The target is an adenine-specific DNA-methyltransferase from Pseudomonadota.

Target sequence: MSSLLEHHEHLLEDRTEADVIYELLLKLGLDLCVPMESRTVAGKSVKAVGDGVLMLCLAEKLVATEIEAVAAGIVSWHKELAPAGDSTVVFRDSAFDGDVAKTNMAAILAQNGLENVRSL

Starting minibinder sequence: DEELDRAYDRLRNAALMVEVVVDRYASGELDDEEFREHIAQPLRGFEMNAREFERKLEEYLRKRARRGGSQ

Structure prediction before any mutation:
Amino acid sequence: MSSLLEHHEHLLEDRTEADVIYELLLKLGLDLCVPMESRTVAGKSVKAVGDGVLMLCLAEKLVATEIEAVAAGIVSWHKELAPAGDSTVVFRDSAFDGDVAKTNMAAILAQNGLENVRSL
Amino acid sequence: DEELDRAYDRLRNAALMVEVVVDRYASGELDDEEFREHIAQPLRGFEMNAREFERKLEEYLRKRARRGGSQ
Repeated sequence: MSSLLEHHEHLLEDRTEADVIYELLLKLGLDLCVPMESRTVAGKSVKAVGDGVLMLCLAEKLVATEIEAVAAGIVSWHKELAPAGDSTVVFRDSAFDGDVAKTNMAAILAQNGLENVRSL
Repeated sequence: DEELDRAYDRLRNAALMVEVVVDRYASGELDDEEFREHIAQPLRGFEMNAREFERKLEEYLRKRARRGGSQ
């Protein structure tokens, strides 16, 4: 019973991410057939779209103690993918517990060449 | 098998993109012309990833057969 409920919630979460990616791809003028991969980064699900041109972490909660680890893991994966040109990193605005955490995330990513950070 | 898992992950993501476009058409968010335009690439992506998953699955099964046969 609880296993079935957890499976259903997982499917809804994946679908919500796919809806977000669809809108972003259209807005950015990217193909809707770009490859997408998932990886767990510092305990959070992250999706790399277009071989890292778009990096999404739509975790519902990113507490202050997690910011450095999540940022470092995203930077590391982005270096592995080595996409040409600029990349965009996307988070949920509601995931951050205040402007300080959000600013810290953006600053760490920018220091590592990921200057285009957006919140939804 | 890590390669097989990655191929499945890509296939699953491609299927979700097809589903998003179909649902937006069924709900009326996309008209017929928009649907035709938006669905073509997701369908192609799904097909490509399905063939890649099949190739990786065959590789995986061959590796398993060789390990079993070496005993």

All structures and binding outcomes here are computed predictions, not laboratory measurements.

The first trial makes E19Y+R24N in the starting design, our initial reference, and binding is predicted to be severely impaired. In the reference, binder Glu19 forms a salt bridge with target Arg15, and binder Arg24 pairs with target Asp19 and Glu23. The variant cannot be placed reliably on the target, so its contacts are unknown. Removing both charges at once plausibly costs too much attraction to this charged target helix.

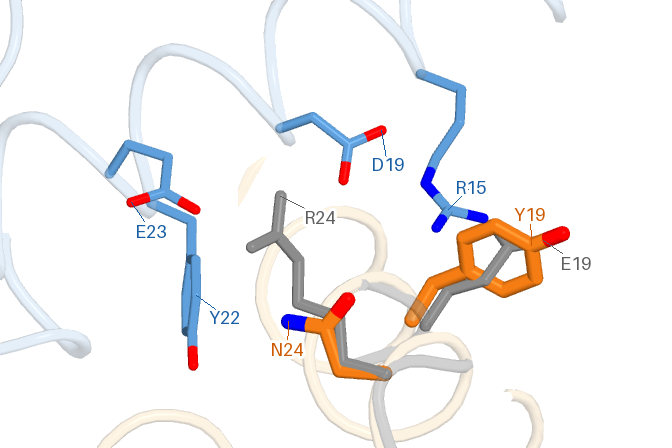
E19Y+R24N laid onto the reference pose near target Arg15, Asp19, Tyr22 and Glu23, with old side chains gray, new ones orange and target residues blue. Throughout, dashed lines are the polar contacts of just the one model drawn; the description keeps to bonds found in a majority of the models.

In simulations of the complex, the next variant, N13S+M17L+R24K, is predicted to bind less favorably than the reference. Binder Ser13 keeps the hydrogen bond to target Lys47 but loses the one asparagine makes to the backbone of target Met36. Binder Leu17 gives up target Ile21, and binder Lys24 pairs with target Glu23 but no longer with Asp19. Binder Arg10 also loses its salt bridge to target Glu37. Any of these losses could contribute.

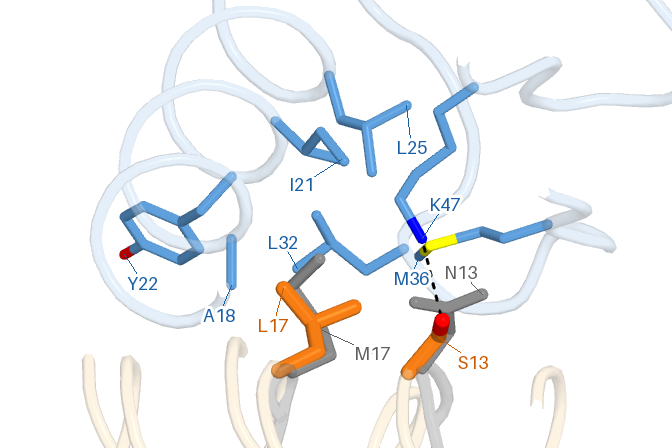
N13S and M17L, with target Ile21, Tyr22, Met36 and Lys47.

Against the target, M17L+R24K is predicted to perform on par with the reference. Binder Leu17 trades target Ile21 for Leu32 while staying against Tyr22 and Met36, so the hydrophobic patch remains covered, and binder Lys24 retains a salt bridge to target Glu23. This trial differs from the previous one only at position 13, which suggests that serine is a liability in that combination. A tie leaves the reference unchanged.

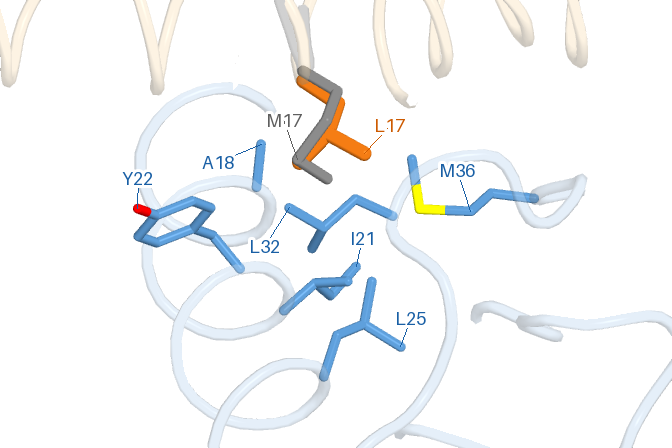
M17L among target Ile21, Tyr22, Leu32 and Met36.

The predicted effect of H38A+E47N+E59R on binding is strongly detrimental. In the reference, His38 on the binder's second helix hydrogen-bonds to target Tyr22 and rests against Leu26, whereas binder Glu47 and Glu59 have no lasting partner on the target. No dependable complex emerges for the variant. Losing the histidine ring is a reasonable suspect, although the other substitutions also make the binder considerably more positive.

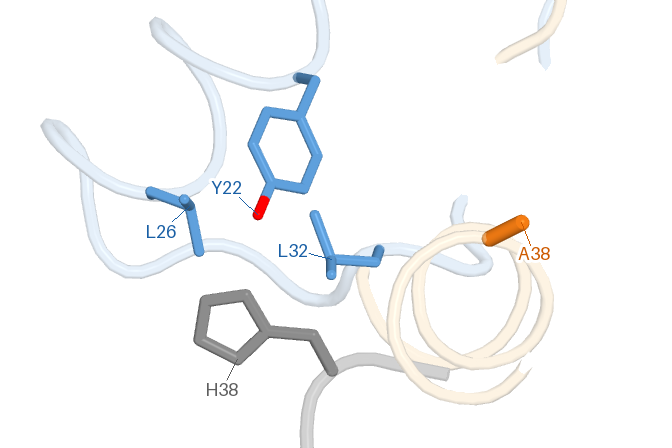
H38A laid onto the reference pose beside target Tyr22, Leu26 and Leu32.

With N13S+R24K+P42A, predicted binding is greatly improved. Binder Ser13 touches target Met36 and bonds to Lys47, while binder Lys24 lies against target Tyr22 and pairs with Glu23. Binder Ala42 only grazes target Leu32, where the proline sits snugly. Elsewhere, binder Met17 now reaches that leucine, and binder Arg44 gains a salt bridge to target Asp31.

Proline lacks the backbone NH that a helix uses for hydrogen bonding, so replacing it may let the second helix settle better. P42A is not tested alone, however, and the credit belongs to the combination. All three substitutions carry forward as the new reference.

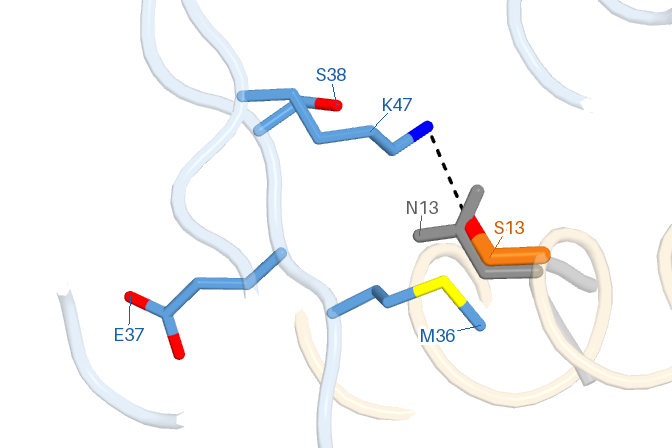
N13S beside target Met36, Glu37, Ser38 and Lys47.

In simulations, S13Q+V20I+D23Y is expected to bind far less favorably than this new reference. Binder Gln13 keeps the serine's contacts, but Ile20 loses the valine's contact with target Arg15, and binder Tyr23 offers no steady replacement for the aspartate's salt bridge to that arginine. Weaker engagement of Arg15 is a likely cause, and a new bridge from binder Lys24 to target Asp19 does not rescue the variant.

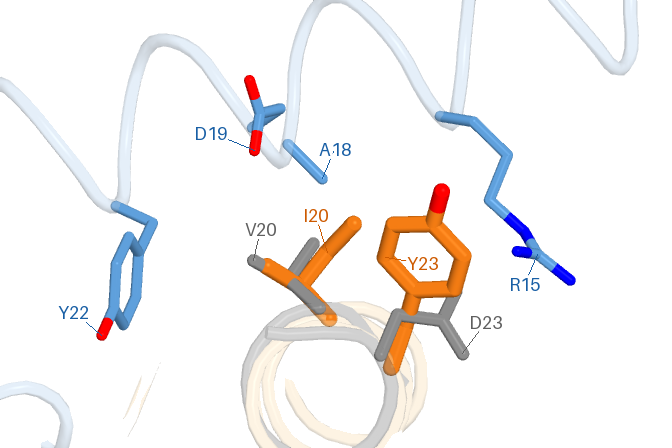
V20I and D23Y, with target Arg15, Ala18, Asp19 and Tyr22.

The R10S+S13P+V20M variant is predicted to perform far worse than the reference. Its placement is uncertain, so we can reason only from the old contacts. Serine cannot reproduce the salt bridge from binder Arg10 to target Glu37, and proline at 13 may distort the binder's first helix. Methionine may also be too long for the spot that binder Val20 fills among target Arg15, Ala18, Asp19 and Tyr22.

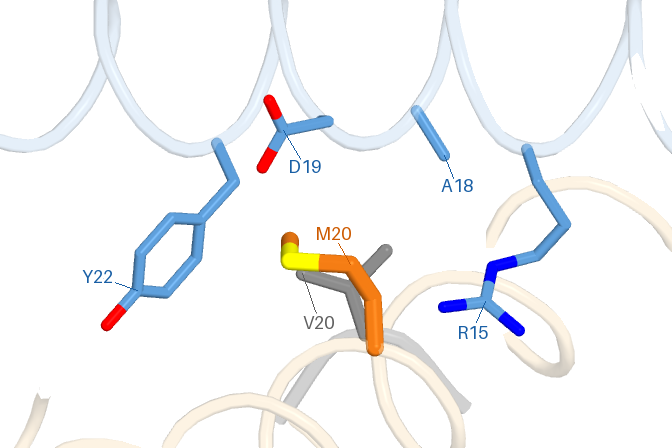
V20M among target Arg15, Ala18, Asp19 and Tyr22.

The computed effect of K24N+H38Y on binding is roughly neutral, and the reference stays. Binder Asn24 remains against target Tyr22 without the salt bridge to Glu23. Binder Tyr38 loses the histidine's hydrogen bond to target Tyr22 but still covers Leu26 and Leu32. Neither polar link therefore seems indispensable here, perhaps because the packing at both positions survives. This also suggests that Asn24 alone does not account for the first trial's result.

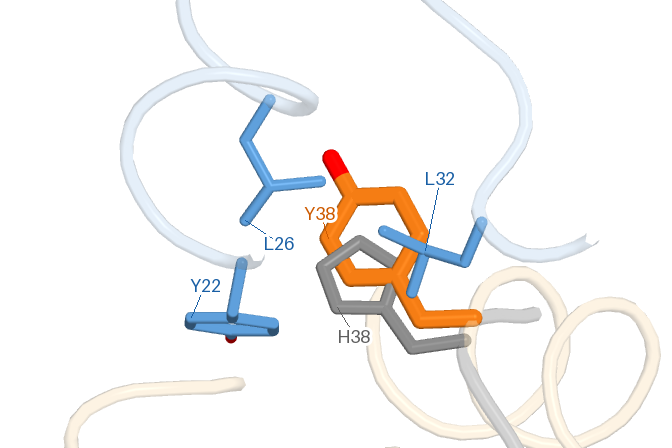
H38Y beside target Tyr22, Leu26 and Leu32.

Under R10W+R12P+Q41F, binding is predicted to be badly impaired. The substitutions remove the salt bridges from binder Arg10 and Arg12 to target Glu37 and Asp14, respectively, along with the amide through which binder Gln41 bonds to the backbone of target Leu32. There is no trustworthy arrangement of the variant to inspect. The lost polar groups and a proline inside the first helix are both plausible causes.

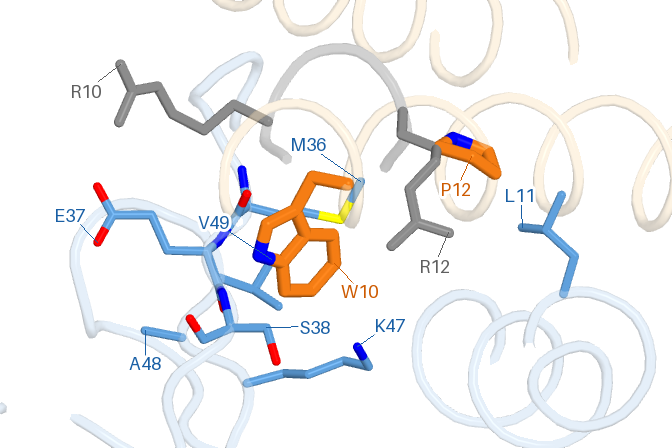
R10W and R12P, with target Leu11, Met36, Glu37 and Ser38.

In the simulated complex, M17L+E47P is predicted to bind much less favorably than the reference. Binder Met17 normally nestles among target Ile21, Tyr22, Leu32 and Met36, but the variant finds no well-defined position. Since Leu17 is tolerated in the third trial, suspicion falls on the proline in the second helix. Binder position 47 has no steady target contact, yet its backbone may help hold the contacting residues in place.

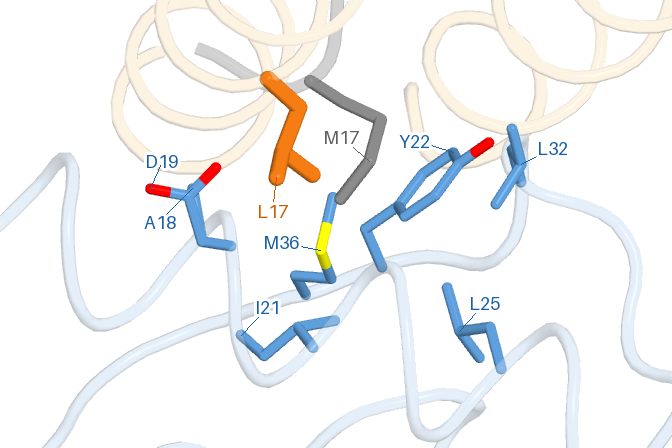
M17L laid onto the reference pose among target Ile21, Tyr22, Leu32 and Met36.

Against the target, S13V+M17I+V21F is expected to perform far worse than the reference. The new contacts cannot be read with confidence, but valine has no hydroxyl to continue the bond from binder Ser13 to target Lys47. Binder Met17 and Val21 both lean on target Tyr22 in the reference, and a branched isoleucine next to a bulky phenylalanine may crowd that ring. More hydrophobic bulk tends to help only where there is room.

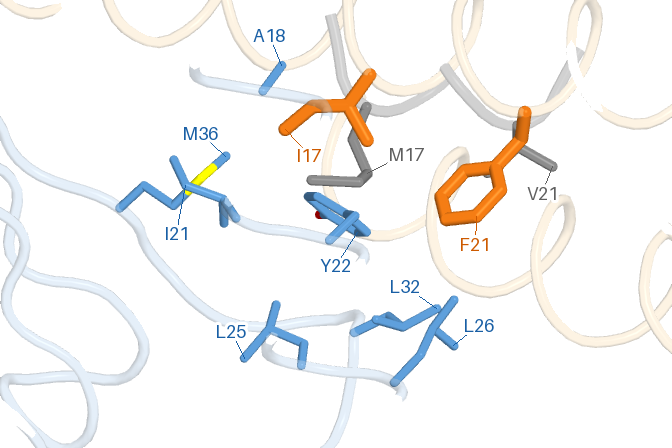
M17I and V21F, with target Ile21, Tyr22, Leu25, Leu26 and Met36.

The modelled effect of L30Y+H38M on binding is strongly detrimental. In the binder's loop, Leu30 only brushes target Tyr22, while Tyr30 forms a hydrogen bond to it. Binder Met38 keeps target Leu32 but loses both Leu26 and the bond to Tyr22. The Tyr38 variant gives up the same bond at no net cost, so the lost Leu26 packing or the altered loop seems the likelier explanation.

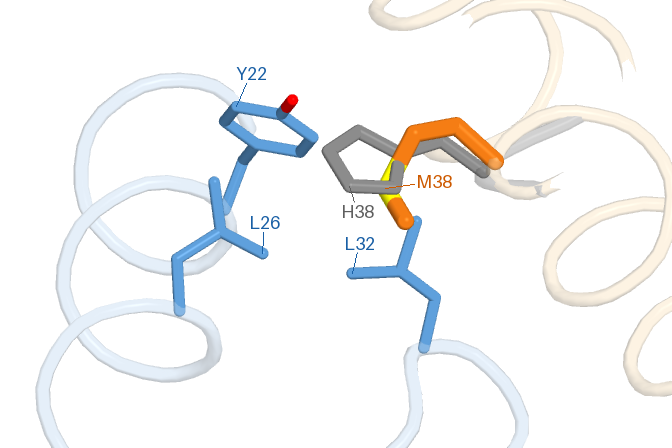
H38M beside target Tyr22, Leu26 and Leu32.

Predicted binding under Q41R+G45K is sharply impaired. In the reference, binder Gln41 lies against target Asp31 and bonds to the backbone of Leu32, while binder Gly45 just meets target Cys33. The variant yields no reliable binding geometry. Two long, positive side chains may fit poorly against this target loop despite its aspartate, and they may also repel the binder's own Arg44.

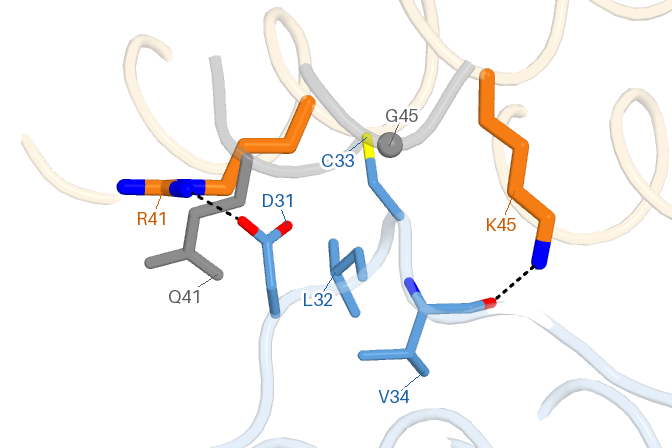
Q41R+G45K beside target Asp31, Leu32, Cys33 and Val34.

In simulations, N49Q+R55K is predicted to bind more favorably than the reference. Neither original binder residue has a steady target contact. Afterward, the longer Gln49 lightly touches target Pro35, and binder Lys55 still has no partner. Both substitutions conserve side-chain chemistry, and the contacts do not explain the gain. Glutamine generally suits a helix better than asparagine, so a steadier second helix is one possibility. The pair carries forward into the reference.

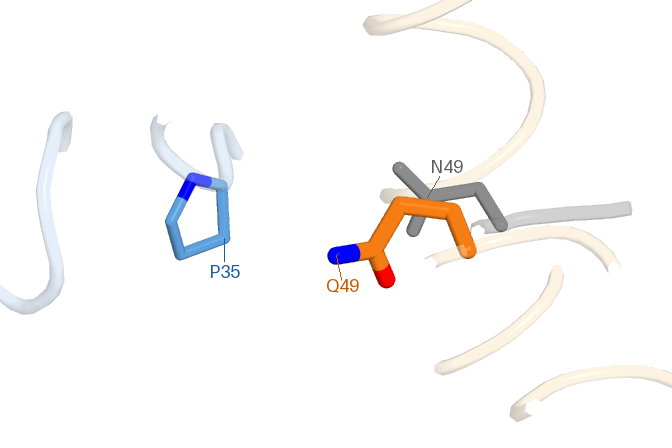
N49Q near target Pro35.

The D9Q+K24W variant is predicted to perform far worse than the updated reference. Binder Gln9 loses the aspartate's hydrogen bond to the backbone of target Ser38 and merely skims Met36. Binder Trp24 lies against target Tyr22 and Glu23 and bonds to Asp19, but cannot form a salt bridge. Binder Ser13 and Met17 also part from target Lys47 and Leu32, respectively, suggesting that the first helix sits less well along its length.

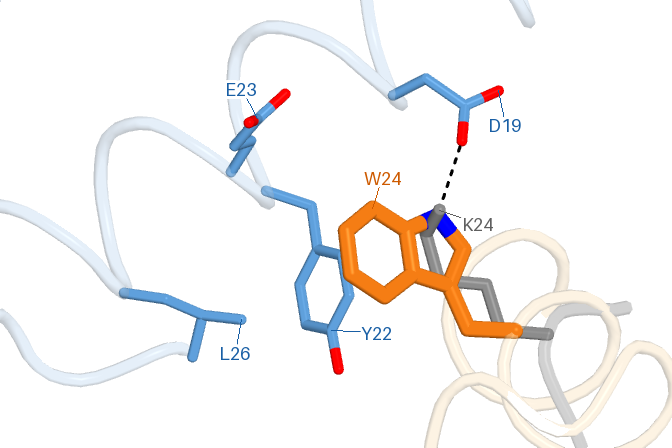
K24W among target Asp19, Tyr22, Glu23 and Leu26.

The effect of R12I+L16P+G45A on predicted binding is heavily detrimental. Binder Arg12 and Leu16 both engage target Asp14 in the reference, whereas Ile12 has no stable partner and Pro16 only just reaches target Ala18. Binder Ala45 sits closer against target Cys33, but binder Met17 loses target Leu32 and Met36, and binder Arg44 loses target Asp31. Such scattered losses would fit a helix distorted by proline, though this trial does not isolate that cause.

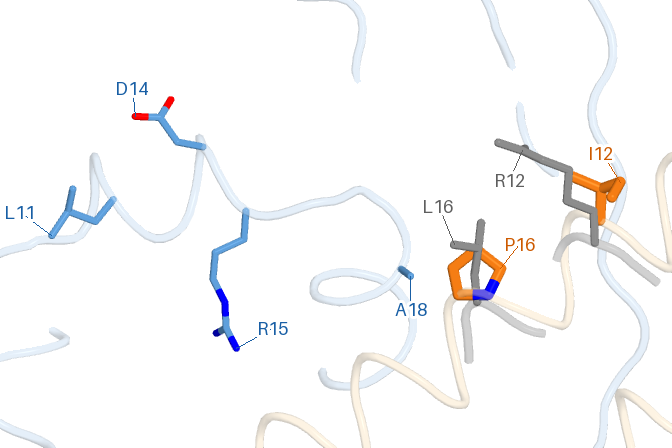
R12I and L16P, with target Leu11, Asp14, Arg15 and Ala18.

With S13L+V20D+H38F, binding is predicted to be severely impaired. The variant's position on the target is unresolved. Aspartate would put a negative charge in the close-packed site of binder Val20, next to target Asp19, where repulsion and loss of hydration are probably costly. Binder Leu13 and Phe38 also cannot make the old hydrogen bonds to target Lys47 and Tyr22. The reference stands.

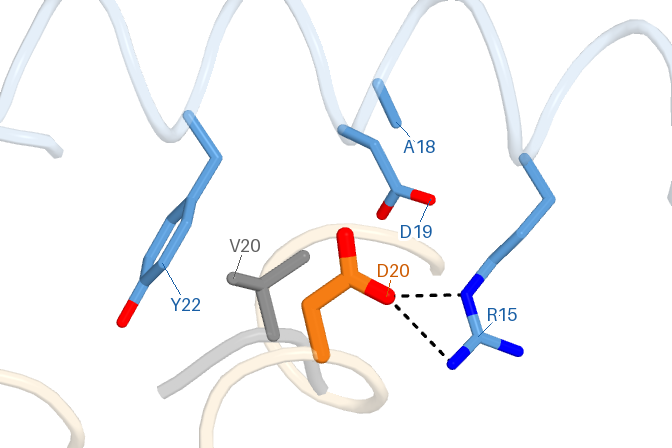
V20D among target Arg15, Ala18, Asp19 and Tyr22.

The best design overall carries N13S+R24K+P42A+N49Q+R55K. It is predicted to bind far more favorably than the starting design, and its interface is modelled with confidence.

Final sequence: DEELDRAYDRLRSAALMVEVVVDKYASGELDDEEFREHIAQALRGFEMQAREFEKKLEEYLRKRARRGGSQ

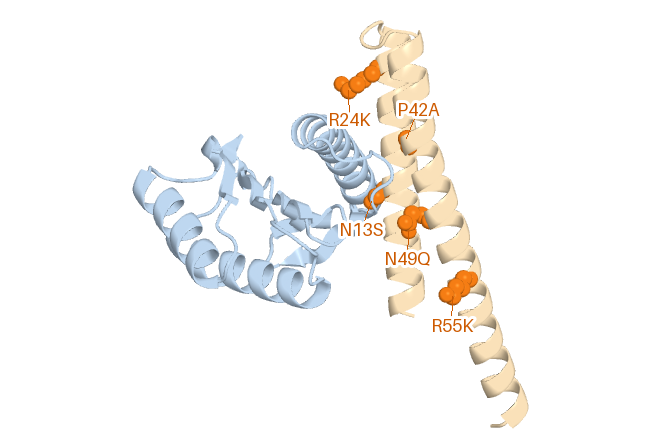
The whole final complex, with the target pale blue, the binder pale orange and the side chains changed by N13S+R24K+P42A+N49Q+R55K as orange spheres.

For this target, the predictions favor a closely fitted hydrophobic center with polar partners around it, although the combined substitutions make single-position rules tentative. Binder Met17 covers target Ile21, Tyr22, Leu32 and Met36, with leucine tolerated in one combination, and compact valines at binder positions 20 and 21 also meet target Tyr22. Binder position 38 appears to want a ring that reaches target Leu26 and Leu32, as histidine and tyrosine do.

Around that center, the favored binder offers acidic Glu19 and Asp23 to target Arg15. Its arginines at 6 and 10 pair with target Glu37, that at 12 with target Asp14, and that at 44 with target Asp31. Binder Lys24 pairs with target Glu23, though this position allows some variation. Polar side chains at binder positions 9, 13 and 41 supply hydrogen bonds to the target's Ser38 backbone, Lys47 and Leu32 backbone, respectively.

The predictions also appear to favor regular helices, since the improving combinations include Ala42 and Gln49 and every variant that adds a proline fares far worse. Besides helical prolines, they argue against charge or extra bulk at binder position 20, crowding at 21, long positive side chains at 41 and 45 together, and removing the acidic partners of target Arg15.